Side-chain substitutions in a minibinder against Aeromicrobium DnaJ

A binder to this site must cover hydrophobic side chains while accommodating nearby charges and the polar backbone of a strand. The target is the molecular chaperone DnaJ from an unclassified Aeromicrobium, possibly a single domain, and the binder has 64 residues in three helices. All structures and binding outcomes here are computed, not measured.

Target sequence: MTVMYRPMGDKSWQRPAGDRRSSQFSAEWKDTLKLLAREVELLGGEDITIELDVLPGAIRVDSLGLKANQTPLSPAVVVSFETEHGTLVYRNDALDSPAYSAAGGWRHNVRGVALTLERLRDIERYGASDRGQQYAGYAALPAGSGGVPLGGMTRDQAVAVLAEAIAVDVRNLQTDPDSLRRALRRARKVAHPDVSGDRFLWDDLEQAASVLGIDS

Starting binder: MELTPEVWQRIMQRLMQQAIDREASGGSPTRDDIYDALAQLKKAFGLDDVPDEELRRKWREFLR

In silico complex, binder last:
Amino acid sequence: MTVMYRPMGDKSWQRPAGDRRSSQFSAEWKDTLKLLAREVELLGGEDITIELDVLPGAIRVDSLGLKANQTPLSPAVVVSFETEHGTLVYRNDALDSPAYSAAGGWRHNVRGVALTLERLRDIERYGASDRGQQYAGYAALPAGSGGVPLGGMTRDQAVAVLAEAIAVDVRNLQTDPDSLRRALRRARKVAHPDVSGDRFLWDDLEQAASVLGIDS
Amino acid sequence: MELTPEVWQRIMQRLMQQAIDREASGGSPTRDDIYDALAQLKKAFGLDDVPDEELRRKWREFLR
Repeated sequence: MTVMYRPMGDKSWQRPAGDRRSSQFSAEWKDTLKLLAREVELLGGEDITIELDVLPGAIRVDSLGLKANQTPLSPAVVVSFETEHGTLVYRNDALDSPAYSAAGGWRHNVRGVALTLERLRDIERYGASDRGQQYAGYAALPAGSGGVPLGGMTRDQAVAVLAEAIAVDVRNLQTDPDSLRRALRRARKVAHPDVSGDRFLWDDLEQAASVLGIDS
Repeated sequence: MELTPEVWQRIMQRLMQQAIDREASGGSPTRDDIYDALAQLKKAFGLDDVPDEELRRKWREFLR
């Protein structure tokens, strides 16, 4: 299992820094990588790439890490790996760890990805979501206080995705079906994977179209 | 639309990202939350003709 690093292309998905929570993970980085590699292998993946919020010159020429004395501009990470059916891509910027080393925050967000993958497998096998109590950074909030529903995008979020894709204020986007279809057509032109470097934008756009009933 | 391996992988990517976002917000999904999310994603991907149980079966197989 190889792990390579590169600069993050699209940074627009990141939350404001004030919305991040402090992480209390105590795991060493080598243990986080071991967990991630195991969960990726169980998903049939290989060739892990970790994208960091850095300037292009901050990554070593061999792509095996940051150059000495380089610190990412934010703790945001994108984790991707290859499967026989294509590339899986995951992102996380929820955690900040100013209490640990200056480079610690992004490593905690990688651990958040790895622990979530592990928990999803445990939920199906054991039927319980509480098995990950050693995941103290995520468990610091009250149980059931996640706030983010599973099951998809709301209509308001779908409209916002369209507006962002075509660079307009969401308040100025007309929401009748014909206007939404025109916005979608324009959004698809700029979000196409061959044109955009943002691999999440196309998927978000197609989900938005489905939620709004305009995906033809 | 057919539930091809490529479509399944896109559904699974979205579900796992939603779970990451849920865990990042301090919550933990239940099995019922996962099954509800699979049903919603099935509709979002235009797979209305595919039974909900088929996606649940693929999810169980995927996690073994």

Each variant is compared with the parent sequence, the best design up to that point. Substituted residues belong to the binder, and the partners they contact belong to the target.

Variant 1. M16Y, G26W and R31G are combined. Met16 in helix 1 packs against Leu43, Tyr90, Leu117 and Leu120, loop residue Gly26 grazes the target, and Arg31 in helix 2 forms a salt bridge with Glu124. The variant is a far poorer predicted binder, with no reliable placement. Crowding by the rings or loss of the charge pair could be responsible.

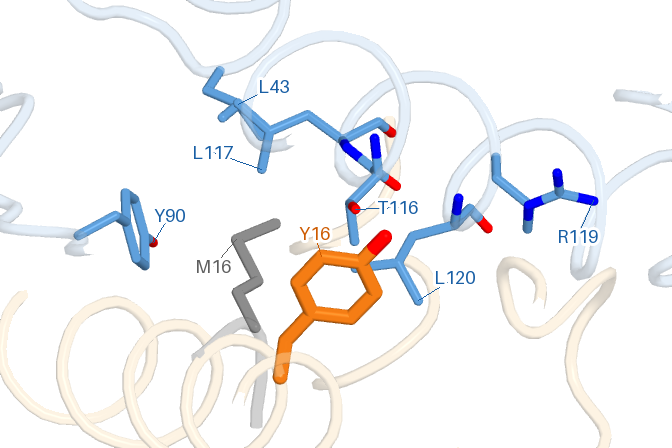
M16Y overlaid on the parent pose near Tyr90 and Leu120, with the old side chain gray, the new one orange and target residues blue. In every panel, a dashed line is a polar contact in that particular model; the text counts only contacts that most of the models share.

Variant 2. A24E and S25N alter the end of helix 1, where the Ala24 backbone hydrogen-bonds to Arg21 and Ser25 brushes Arg21 and Leu141. The pair is predicted to be deleterious. Glu24 adds a salt bridge with Arg21 and a hydrogen bond to Asn92, but binder Asp33 leaves target Leu150. Exposed polar contacts may not repay the lost packing.

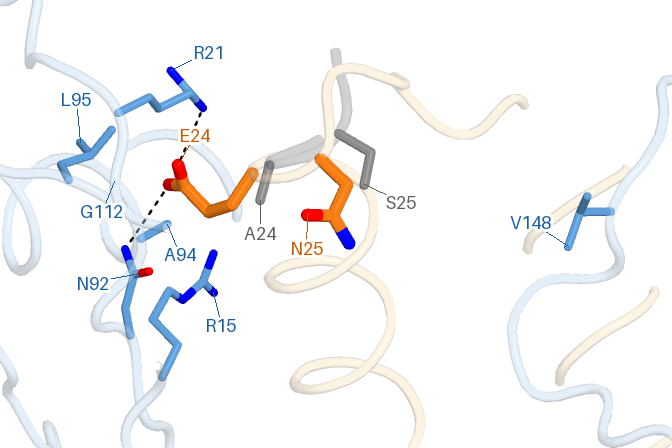
A24E and S25N near Arg15, Arg21, Asn92 and Ala94.

Variant 3. S25E alone replaces that lightly touching serine. By the model, binding becomes less likely. Glu25 only skims Arg21, and the binder shifts, losing packing on target His85 and Leu150. This position may favor a small side chain.

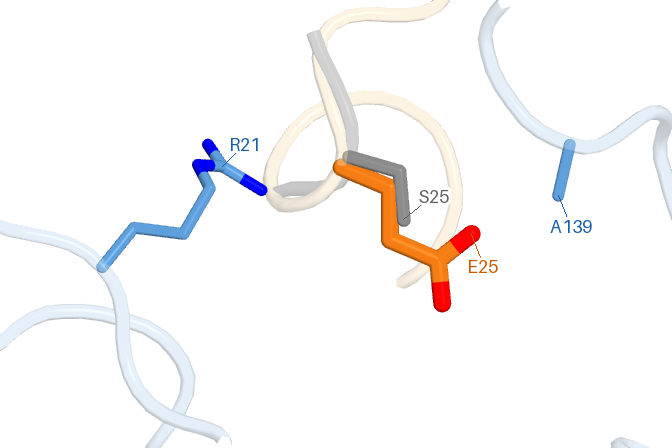
S25E near Arg21 and Ala139, with the parent overlaid on the new pose.

Variant 4. E6Y and L63M change Glu6, which grazes His85, and Leu63 in helix 3, which rests on Arg121 and Glu124. The combination is predicted to be strongly deleterious. No dependable complex emerges, leaving the cause unresolved.

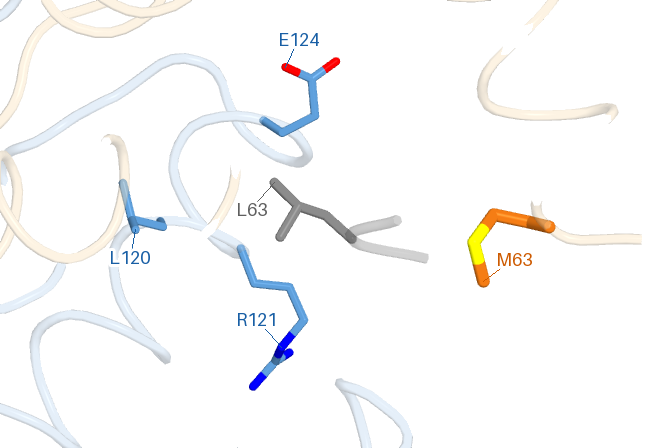
L63M overlaid on the parent pose beside Leu120, Arg121 and Glu124.

Variant 5. L63E puts an acid in place of the leucine lying against Arg121 and Glu124. The result is a poorer predicted binder. It docks differently, and Glu63 holds no lasting contact, plausibly because a carboxylate offers less nonpolar surface and repels Glu124.

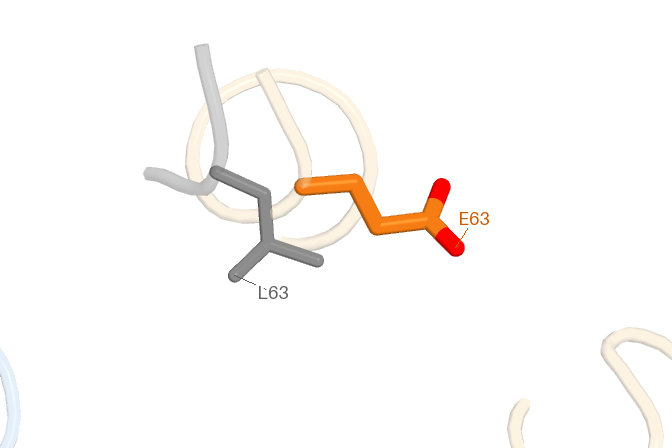
L63E, with the parent overlaid on the new pose.

Variant 6. R14D and F62H replace Arg14, which hydrogen-bonds to Gln207 and the Asp203 backbone, and Phe62, which packs against Leu43. This variant is much less likely to bind, by the model, and finds no convincing position. Asp14 would face an acidic patch and His62 would be a more polar partner for leucine, so either could contribute.

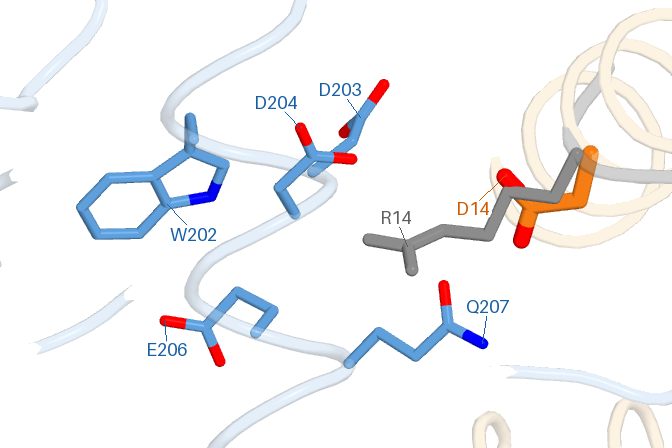
R14D overlaid on the parent pose near Asp203, Asp204 and Gln207.

Variant 7. M16I changes the methionine nestled among Leu43, Tyr90, Leu117 and Leu120. It is predicted to be beneficial and is carried forward. Ile16 keeps all four partners, so the contacts alone do not explain the gain. A less flexible hydrophobic side chain may cost less to immobilize.

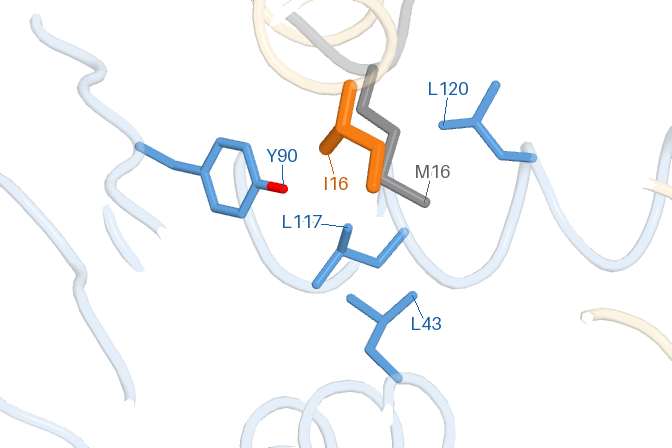
M16I among Leu43, Tyr90, Leu117 and Leu120.

Variant 8. K43R, A44N and L63M come together. Lys43 and Ala44 in helix 2 lightly touch the region around Ser210, while Leu63 lies on Arg121 and Glu124. This better predicted binder becomes the parent sequence. Arg43 and Asn44 contribute little contact, but Met63 extends its packing to target Leu43 and Leu120, and new hydrogen bonds reach target Ile123, Arg125 and Gly151. Methionine's reach is a plausible cause, though it is not isolated. The result also casts suspicion on E6Y in variant 4.

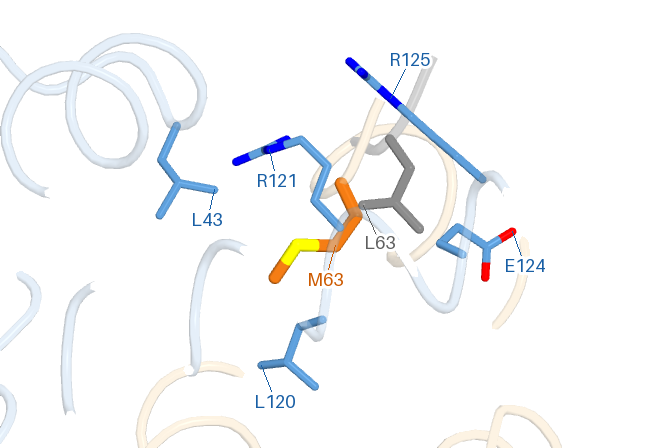
L63M beside Leu43, Leu120, Arg121 and Glu124.

Variant 9. A24P, N44L and W59F affect Ala24, backbone-bonded to Arg21; Asn44, which skims Gln207 and Ser210; and Trp59 in helix 3, which covers Leu120 and Glu124. Together they are predicted to be deleterious. In a shifted pose, Pro24 bonds to Asn92 instead, Leu44 meets Val161, and Phe59 retains only Leu120. Helix distortion by proline or the smaller ring may be at fault.

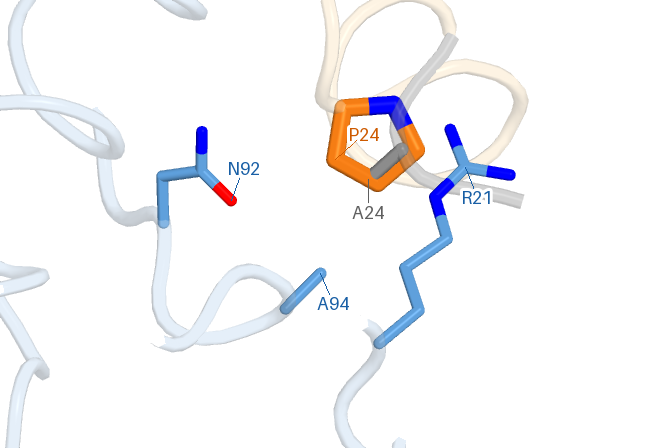
A24P near Arg21, Asn92 and Ala94, with the parent overlaid on the new pose.

Variant 10. W59R alone replaces the tryptophan over Leu120 and Glu124. Predicted binding is far poorer. The binder sits differently, and Arg59 finds no stable partner. The broad ring probably supplies packing, possibly within the binder too, that a flexible cation cannot.

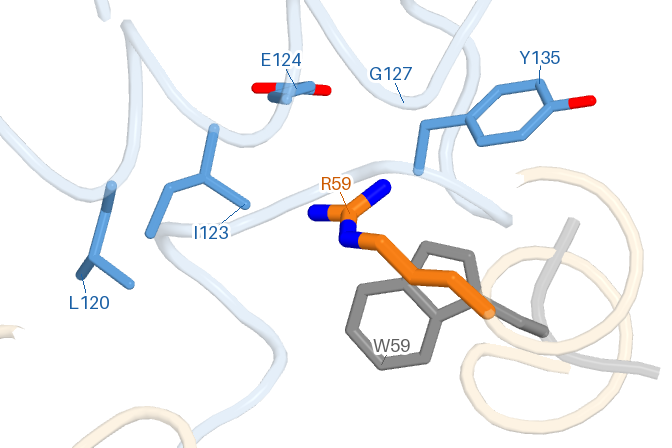
W59R with Leu120, Ile123 and Glu124.

Variant 11. Y35K removes a helix 2 tyrosine that hydrogen-bonds to Glu124. The model makes binding much less likely and yields no trustworthy complex. Although lysine could pair with glutamate, the ring may be needed to position the hydrogen bond or brace the binder's helices.

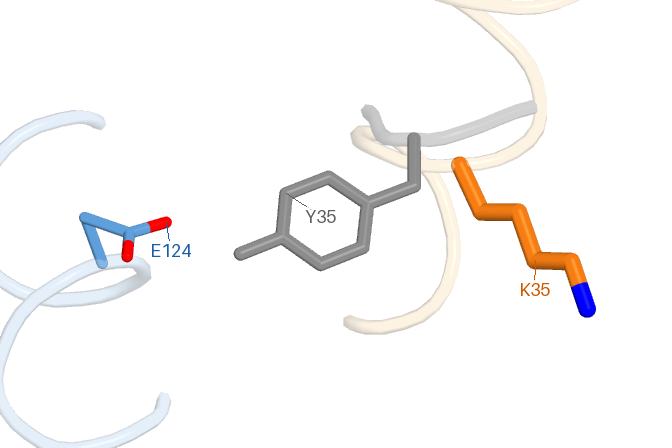
Y35K overlaid on the parent pose beside Glu124.

Variant 12. S25A and P29L replace Ser25, in slight contact with Arg21 and Gly144, and loop residue Pro29, which rests on Leu150. The variant is a better predicted binder, and both substitutions are retained. Ala25 grazes Arg21, Leu29 lightly touches a patch including Leu120, Ile123 and Leu150, and binder Met12 gains packing on target His85. Alanine's helix preference or leucine's wider nonpolar reach could account for the gain.

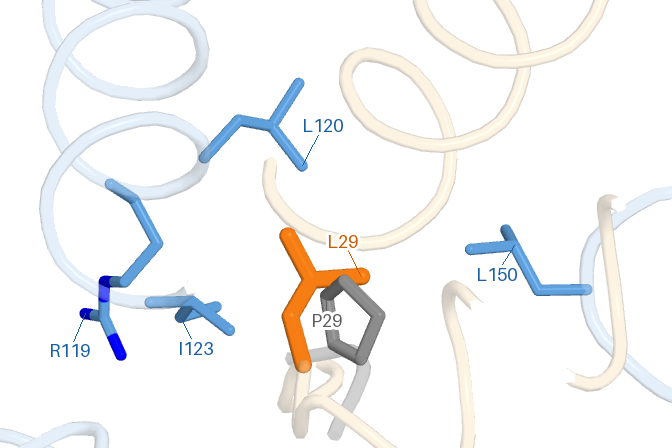
P29L near Arg119, Leu120, Ile123 and Leu150.

Variant 13. R14Q, S28K and N44F are combined. Arg14 now pairs with Asp204 and hydrogen-bonds to Gln207, Ser28 has no regular partner, and Asn44 brushes Gly151, Gln207 and Ser210. The predicted effect is strongly deleterious. The pose moves, and all three new side chains make only glancing contact. Losing the arginine's charge pair would fit variant 6, although neither variant isolates it.

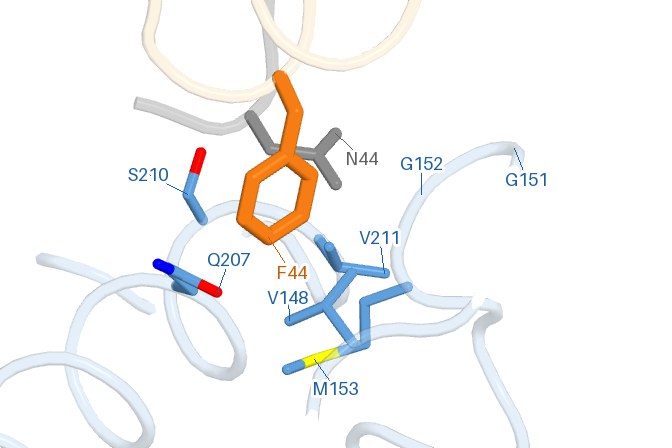
N44F near Gly151, Gln207 and Ser210.

Variant 14. Q13E and R31S alter Gln13, which hydrogen-bonds to the Val89 backbone and packs on Val89 and Tyr90, and Arg31, now only loosely touching the Glu124 region. A poorer predicted binder results. Glu13 keeps the hydrogen bond and packs on Tyr90 and Phe200, Ser31 skims Ile123, and binder Met63 loses target Leu43. Placing a charge against aromatic rings may be costly, but the serine could also matter.

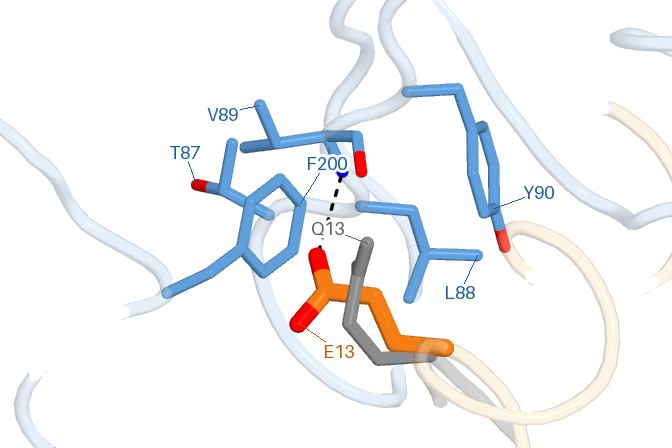
Q13E beside Val89, Tyr90 and Phe200.

Variant 15. Q13A alone shortens the glutamine bonded to Val89. This is predicted to be deleterious. Ala13 loses the hydrogen bond and merely brushes Leu88 and Tyr90, suggesting that glutamine's length and amide help fasten helix 1 to the strand.

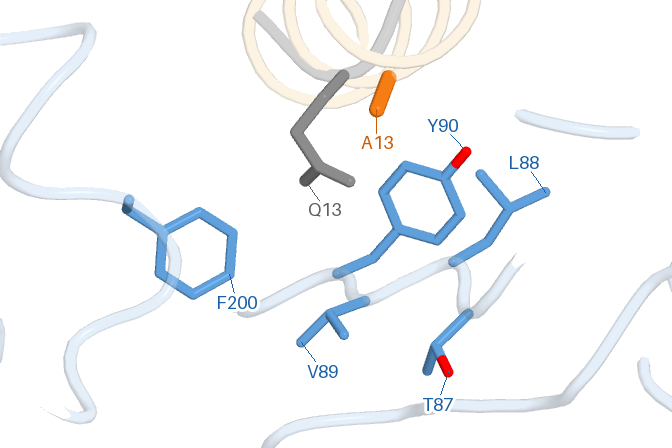
Q13A beside Leu88, Val89 and Tyr90.

Variant 16. I16K replaces the isoleucine packed on Tyr90 and Leu120. Binding is far less likely, by the model. Lys16 touches both and also Leu117, but other helix 1 contacts with target His85, Thr87 and Val89 weaken or disappear. Burying an unpaired charge is the probable cost.

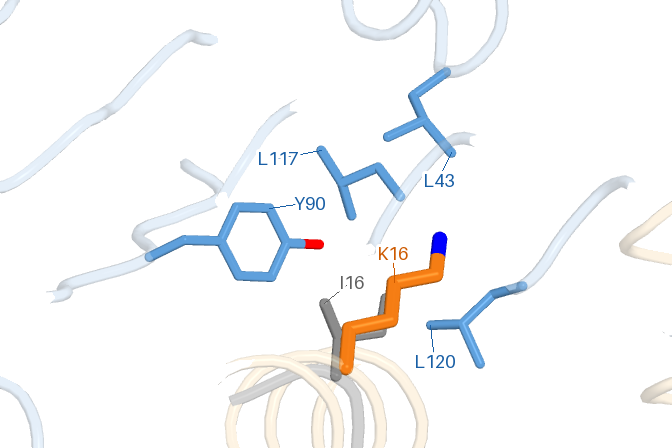
I16K among Leu43, Tyr90, Leu117 and Leu120.

The best design is variant 12, carrying M16I, S25A, P29L, K43R, A44N and L63M. It is a far better predicted binder than the start, with a confidently modelled interface.

Final binder: MELTPEVWQRIMQRLIQQAIDREAAGGSLTRDDIYDALAQLKRNFGLDDVPDEELRRKWREFMR

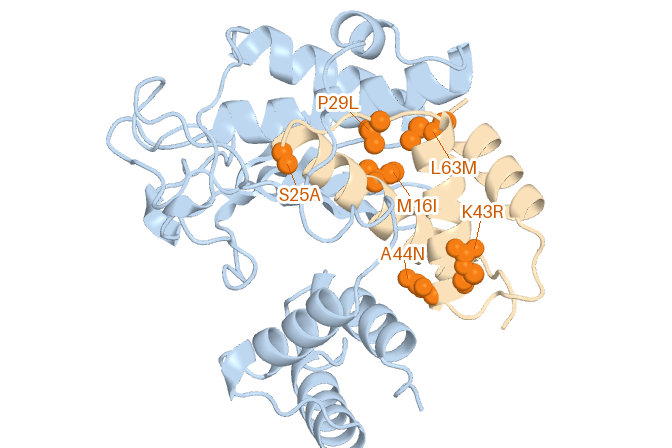
The final complex, with the target pale blue, the binder pale orange and substituted side chains as orange spheres.

The predictions favor nonpolar coverage of target Leu43, Tyr90 and Leu120. On the binder, this means isoleucine at 16, tryptophan at 59 and a hydrophobic residue at 63, where the best design has methionine. Ile20 and Phe62 extend this surface, although neither is tested alone. Around it, the model favors binder Gln13 against the target Val89 backbone, Tyr35 against target Glu124 and, less certainly, Arg14 near target Asp204 and a small residue at binder position 25.

The predictions disfavor charges in place of the packing residues at 16, 59 and 63, lysine at 35, glutamate at 25 and truncation of Gln13. A new salt bridge at the rim does not by itself ensure better predicted binding.